Mutations in a nanobody designed against acyl carrier protein

The target is an acyl carrier protein from Bacillota, with this sequence: MMSRKEIMDKIQDIFRNNFDDDTLIITESTSAQDIEDWDSFEQMRLIVAMEHEFKIKLDIRAVAALKDVGDMSRLIEKKLSIAQ

The starting nanobody, numbered sequentially rather than by an antibody scheme, is: QVQLVETGGGLVQAGGSLRLSCVASGGSFTIEVTGWFRQAPGKERDFVAGIITSIGLTYYQDSVKGRFTISRDNAKNTVYLQMNSLKPEDTAVYYCKALVVLLSLGGATELVWGRGTLVTVSS

Structure prediction before any mutation:
């Protein structure tokens, strides 16, 4: 079972890759207001990257409600527990 | 090698409608995300609408919500932007942008832009 720390570490790698910034630091409170280039197109890219990395399919309503990285990690954790 | 071509632009009167198409071709690929952007004269290129292929989730700029609709036809590798109730402020060159997965390169991803199609809305 993947830990919350392991999930956050993978999310960190996704963000660094998608924004092409190896110095980028992500916390559970990080939101679109904290990263200037995080527009709707980049949001869509992040969602797709999470589906690929964690081998899950995210629900439309759950994705639409995401406000920060903490919400992302909790959604991923929920999807992984259901797939067990 | 993947190319995006926009069509459907033209001159239309305010209140009218246009449907733009973005056709992807070239090689072996899948499309993960498609977005429409627009650039008015003297302005930056701005996001208009987008769609995630896997789950069908759509995003819209506030000024186009309720007037524009993005949709896809996976069999034709085509994404549409239906633009209704057009206003002079919608005048711009419209571009599509896609995140593609290159099947011949082990699933490498690539961002591709189209060349644009001009939409002119007259009052």
């Amino acid at each position: 079972m993947m830990s919350r720390k392991e999930i956050m570490d993978k999310i960190q790698d996704i963000f660094r890759n998608n924004f092409d910034d190896d110095t980028l630091i992500i916390t559970e409170s990080t939101s679109a207001q904290d990263i200037e280039d995080w527009d709707s197109f980049e949001q869509m890219r992040l969602i797709v990257a999470m589906e690929h990395e964690f081998k899950i399919k995210l629900d439309i309503r759950a994705v639409a409600a995401l406000k920060d990285v903490g919400d992302m990690s909790r959604l991923i954790e929920k999807k992984l527990s259901i797939a067990q | 090698q993947v190319q995006l071509v926009e069509t459907g632009g033209g001159l239309v009167q305010a209140g009218g409608s246009l449907r733009l198409s973005c056709v992807a071709s070239g090689g072996s690929f899948t499309i993960e995300v498609t977005g429409w952007f627009r650039q008015a004269p003297g302005k930056e290129r701005d996001f208009v609408a987008g769609i995630i292929t896997s789950i069908g989730l759509t995003y819209y700029q506030d000024s186009v919500k309720g007037r524009f609709t993005i949709s896809r036809d996976n069999a034709k590798n085509t994404v549409y932007l239906q633009m209704n109730s057009l206003k002079p402020e919608d005048t711009a060159v419209y571009y599509c942008k896609a995140l593609v997965v290159l099947l011949s390169l082990g699933g490498a991803t690539e961002l591709v832009w189209g060349r644009g199609t001009l939409v002119t809305v007259s009052s």

All structures and outcomes here are a computer model's predictions, not laboratory measurements.

The first variant, V33I/L111F, scores below the starting design, which remains the incumbent. In CDR1, V33 lies against the target's F41, M44 and V48, whereas I33 gives up F41 and reaches R45. In CDR3, F111 meets the same target residues as L111, F41 and R45. The two larger side chains may fit this helical surface less well, but their effects cannot be separated.

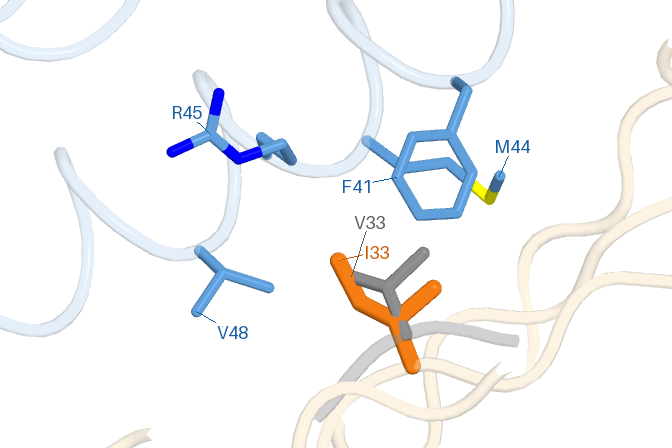
V33I beside target residues F41, M44, R45 and V48, with the old side chain in gray, the new one in orange and the target's residues in blue. Throughout, dashed lines are the polar contacts of just the one model drawn; some don't hold up in repeat predictions, and the text doesn't count them.

With E32L, the modelled interaction gets weaker. The CDR1 glutamate rests against the target's V48 and H52 and forms a hydrogen bond with the histidine. Leucine retains only V48. Having no polar group, it cannot supply that bond, which suggests that a purely hydrophobic side chain is a poor match here.

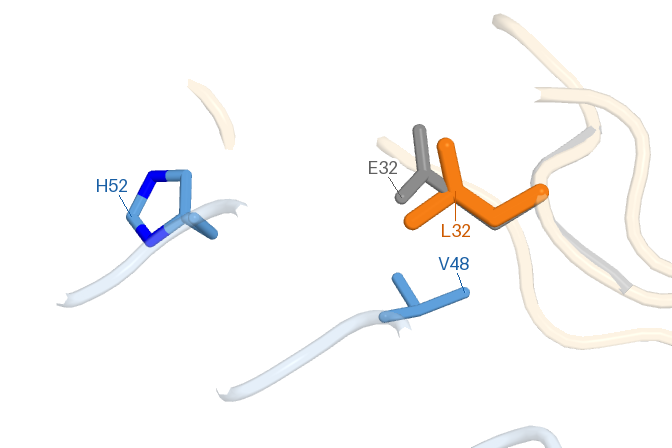
E32L with target residues V48 and H52.

T30R/S104D scores about level with the incumbent and is not kept. Neither position 30 in CDR1 nor position 104 in CDR3 touches the target consistently, before or after, so the new charges have no evident partners. Elsewhere, binder S54 loses its backbone hydrogen bond to target K57, and binder I55 loses contact with the same lysine, at no apparent net cost.

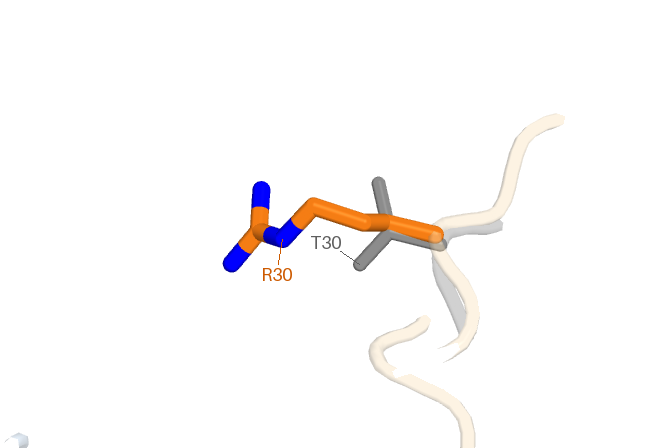
T30R, with no target residue near enough to be drawn.

L103I leaves computed binding essentially unchanged, and the incumbent stays. Neither isomer makes lasting contact with the target from this CDR3 position, so moving the branch point of the side chain probably matters little.

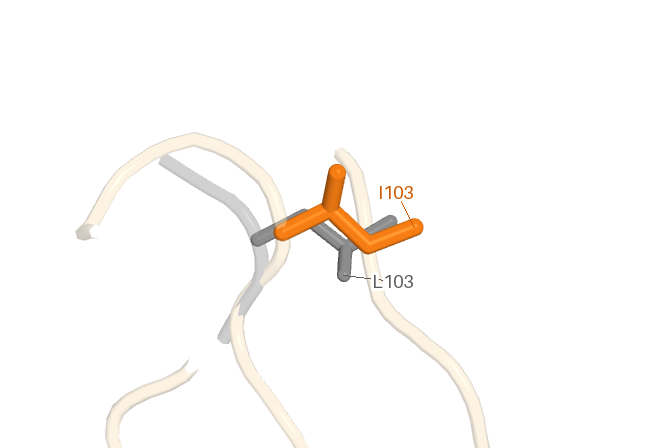
L103I, with no target residue within drawing range.

S54V is predicted to bind more weakly than the incumbent. In CDR2, S54 forms a hydrogen bond with the target's E51 and a backbone hydrogen bond with its K57. Valine has no hydroxyl and makes no persistent contact, and the neighbouring I55 also lets go of target K57. Since the K57 contacts disappear without penalty in T30R/S104D, the likelier problem is a nonpolar side chain where a partner for E51 used to be.

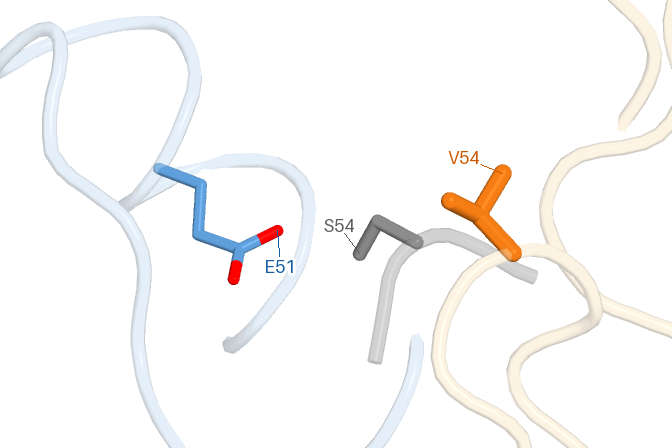
S54V with target residue E51.

The variant L99I is inferior to the incumbent by the score. L99 in CDR3 only grazes the target's F41 and R45, while I99 lies more fully against both. The contacts therefore do not explain the loss, although a side chain that branches next to the backbone might strain the loop.

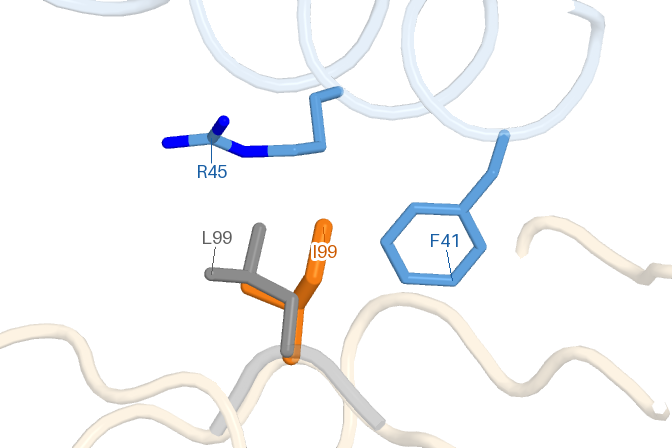
L99I with target residues F41 and R45.

With V101R, computed binding goes up, and this variant becomes the incumbent. V101 in CDR3 has no regular partner on the target. The much longer arginine reaches the target's H52, lying against it and forming a hydrogen bond. This new interaction plausibly accounts for the gain, which comes despite the loss of the backbone hydrogen bond between binder S54 and target K57.

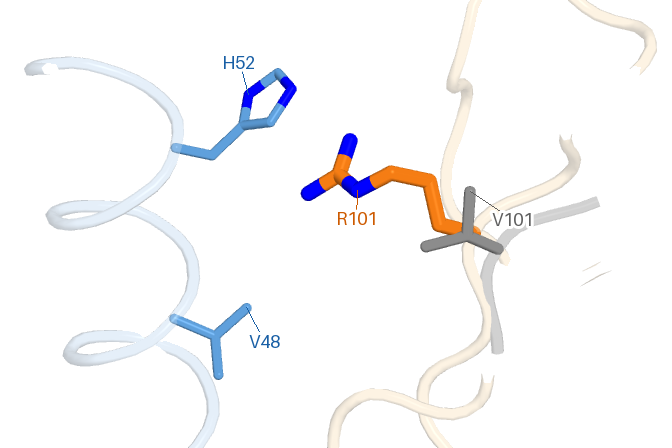
V101R with target residues V48 and H52.

I52T, made on the V101R background, scores much the same as the incumbent and is not carried forward. The CDR2 isoleucine contacts the target's M44 and I47; the smaller threonine keeps M44 and exchanges I47 for V48. Binder I55 gains target E51 and I60, while binder L57 loses I60, and the hydrogen bonds from binder S54 to E51 and from binder R101 to H52 disappear. These gains and losses may roughly cancel.

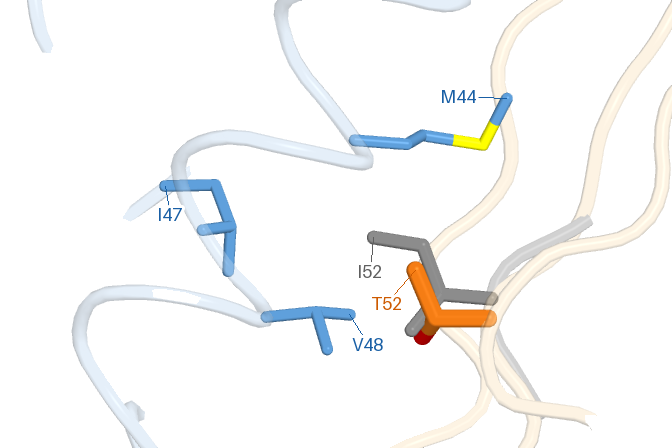
I52T with target residues M44, I47 and V48.

G35R scores far below the incumbent. The glycine, in CDR1, just brushes the target's F41, and with arginine in its place the model cannot settle on a reliable arrangement of the complex. There are no new contacts to interpret, but a long, charged side chain probably has no room so close to the aromatic ring.

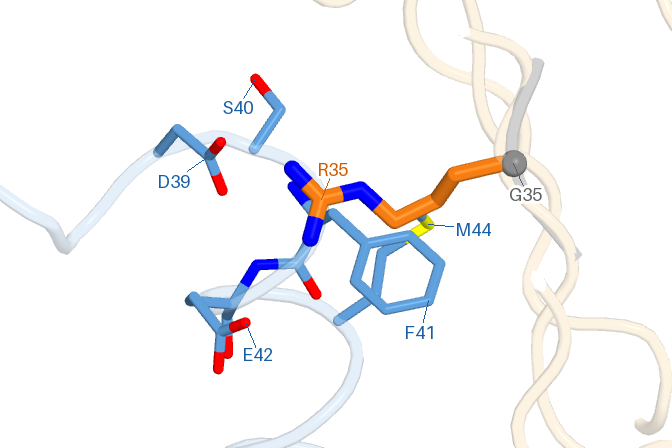
G35R, laid onto the earlier design's pose, with target residues D39, S40, F41, E42 and M44.

Under G35T, the modelled interaction gets much weaker. Threonine contacts the target's F41 and M44, and binder S54 regains its backbone hydrogen bond to target K57. However, binder V33 loses target V48, framework residue F47 loses target F41, and binder L111 loses target R45. Together with G35R, this suggests that glycine leaves space the target needs, and that even a modest side chain disturbs the surrounding fit.

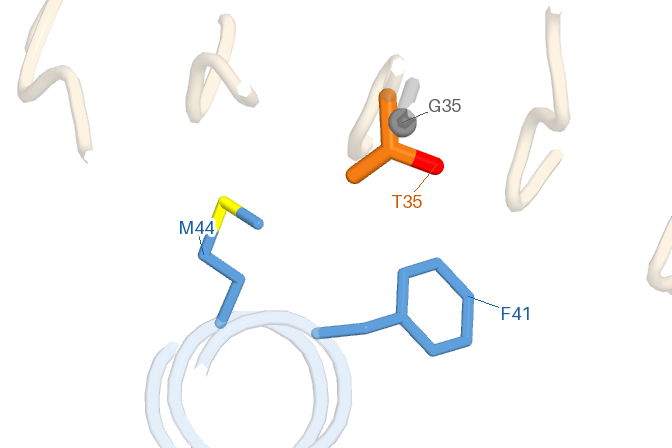
G35T with target residues F41 and M44.

The CDR2 pair I52L/L57A is superior by the score and replaces the incumbent, joining V101R. L52 keeps the isoleucine's contacts with target M44 and I47. L57 lies against the target's I60 and V63, whereas A57 only skims I60. Binder I55 now reaches target L58 and V63, and binder L99 gains target V48, although binder V33 loses V48 and binder R101 loses its hydrogen bond to H52. The smaller alanine may let I55 settle into this hydrophobic patch, but neither mutation is tested alone, so the credit belongs to the pair.

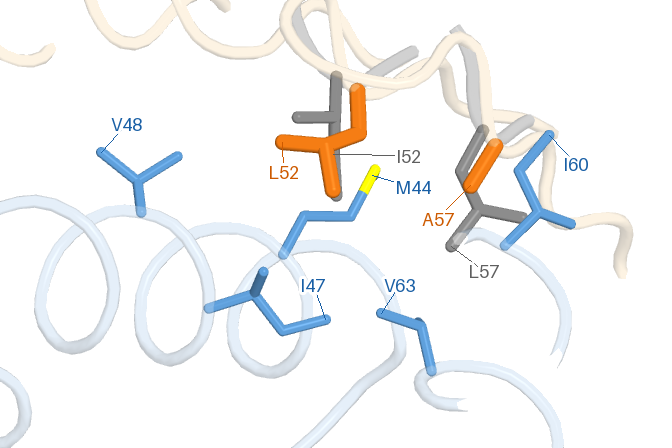
I52L/L57A with target residues M44, I47, V48, I60 and V63.

V33M/G50L is predicted to bind far more weakly than the new incumbent. M33 keeps the valine's contacts with target F41 and M44 and adds R45. In CDR2, G50 makes only slight contact with M44, while L50 presses against both F41 and M44. Binder Y59 gains target I60 and binder L99 gains R45, but binder F47 loses M44, binder L52 loses I47, and the hydrogen bond from binder S54 to target E51 breaks. Extra bulk at the centre of the interface appears to displace existing contacts, though either mutation could be responsible.

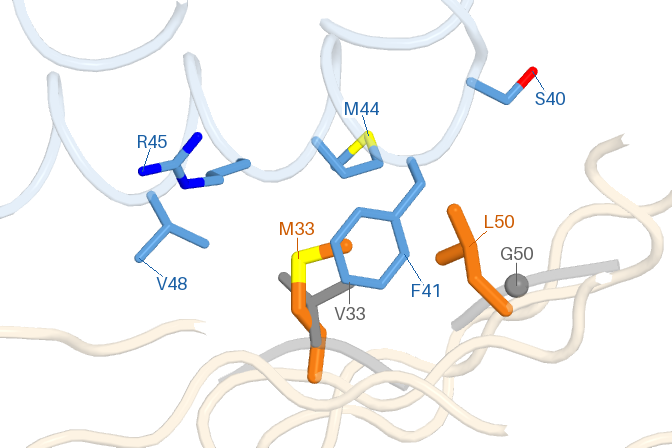
V33M/G50L with target residues S40, F41, M44, R45 and V48.

For A98G, computed binding holds roughly steady, and the incumbent is retained. Alanine and glycine at this CDR3 position both make only marginal contact with the target's F41, and the adjacent binder L99 picks up target R45. The methyl group seems to contribute little.

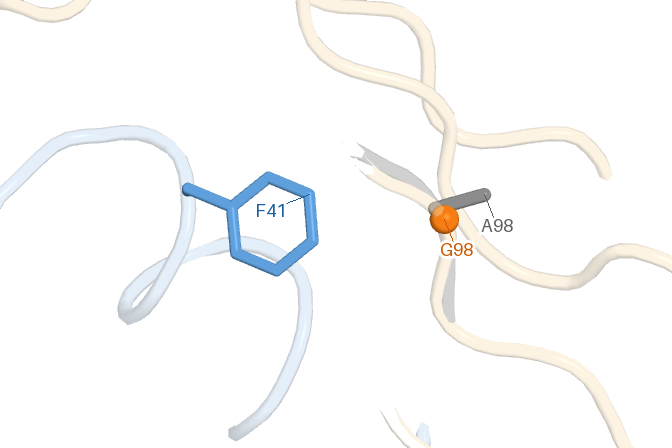
A98G with target residue F41.

S54R scores above the incumbent and is carried forward. Where serine forms a hydrogen bond with the target's E51, arginine forms a salt bridge. It also lies along target K57 and donates a hydrogen bond to the backbone of target L58, while binder I55 gives up its contacts with those two residues. Arginine's reach and positive charge appear to suit a site with an acidic side chain and an accessible backbone, consistent with the poorer result for valine.

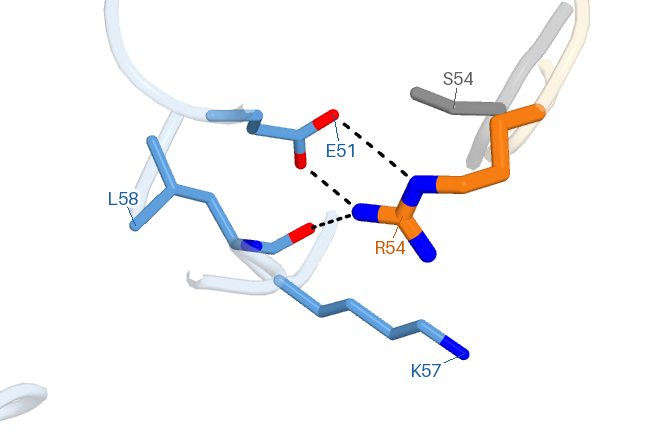
S54R with target residues E51, K57 and L58.

E32Q makes no appreciable difference to the score and is not adopted. In this incumbent, E32 no longer bonds to the target's H52 and touches only V48, as does Q32. Binder I55 gains target L58 and D59. The negative charge thus seems dispensable at this stage. The contrast with E32L may reflect glutamine's polarity, or simply that the H52 bond is no longer there to lose.

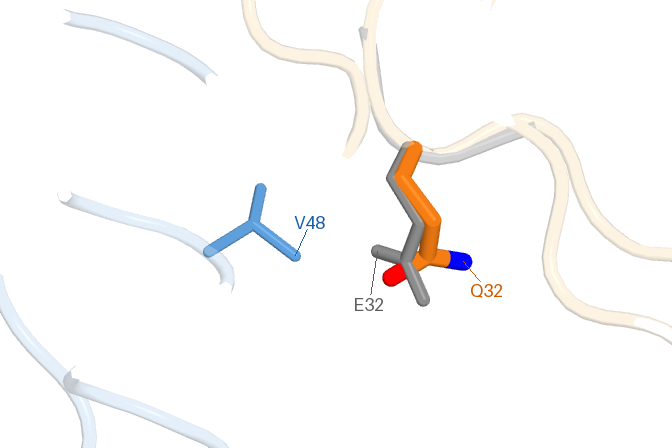
E32Q with target residue V48.

With T34L/G50K, computed binding goes down sharply. T34 in CDR1 lightly touches the target's F41 and M44, and L34 keeps only the faint F41 contact. K50 trades the glycine's slight contact with M44 for target S40, with which it forms a hydrogen bond. The binder shifts on the target: its E32, R54 and I55 gain target M44, I60 and R61 respectively, while its F47 loses S40 and F41 and its L52 loses M44. As with V33M/G50L, crowding at position 50 is a plausible cause, but the accompanying mutation prevents a firm assignment.

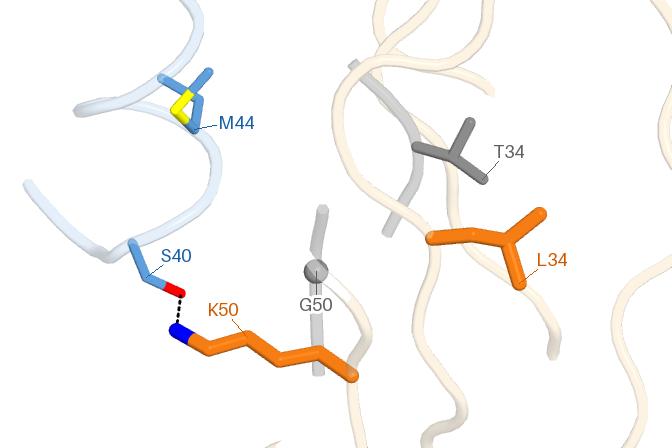
T34L/G50K with target residues S40 and M44.

T34W/K97V is far inferior to the incumbent by the score. Before mutation, T34 sits at the fringe of the target's F41 and M44, and K97 in CDR3 lies against F41; afterwards, the model finds no dependable placement for the binder. Tryptophan may be too large for position 34, or valine too short to replace the lysine's aliphatic chain alongside the ring. The pair does not distinguish these explanations.

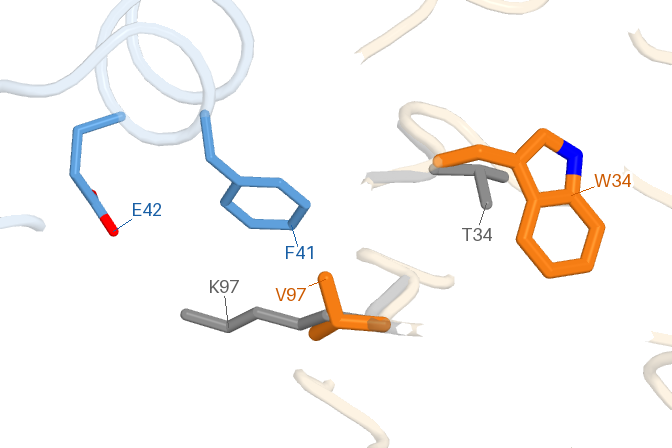
T34W/K97V, laid onto the earlier design's pose, with target residues F41 and E42.

The best design overall carries I52L/S54R/L57A/V101R. It scores far above the starting nanobody, and its interface is predicted with confidence. Its sequence is: QVQLVETGGGLVQAGGSLRLSCVASGGSFTIEVTGWFRQAPGKERDFVAGILTRIGATYYQDSVKGRFTISRDNAKNTVYLQMNSLKPEDTAVYYCKALVRLLSLGGATELVWGRGTLVTVSS

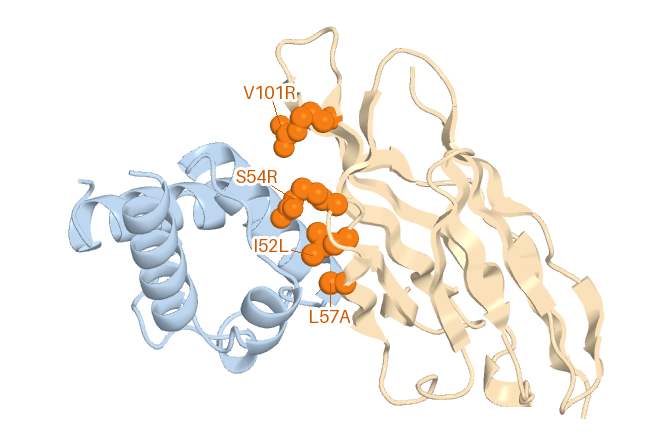
The final complex, with the target in pale blue, the binder in pale orange and the side chains that differ from the start as orange spheres.

On this target, the predictions favor a close, largely hydrophobic fit around the helix bearing F41 and M44. The binder's V33, F37, F47, L111 and K97 surround target F41, while its V33, F47, L52 and Y59 cover M44, with Y59 also meeting S40 and Q43. The aromatic residues among these are never varied, so their importance is inferred from contacts alone. Binder L99 and E32 cover target V48, and binder I55 with a small A57 addresses the patch at I60 and V63, with A57 supported only in combination with L52.

Around this core, the predictions favor long, polar side chains: arginine at binder position 54 for the target's E51 and L58 backbone, and arginine at 101 against target H52, although its hydrogen bond does not persist. Position 32 accepts glutamate or glutamine, and the substitutions tried at 30, 98, 103 and 104 make little difference. The predictions argue against replacing G35, against valine at 54 or leucine at 32 where these remove hydrogen bonds, and against isoleucine at 99. Larger residues at 33, 34 and 50 also fare poorly, though only paired mutations test them. Near target F41 and M44, preserving space is favored over adding contacts.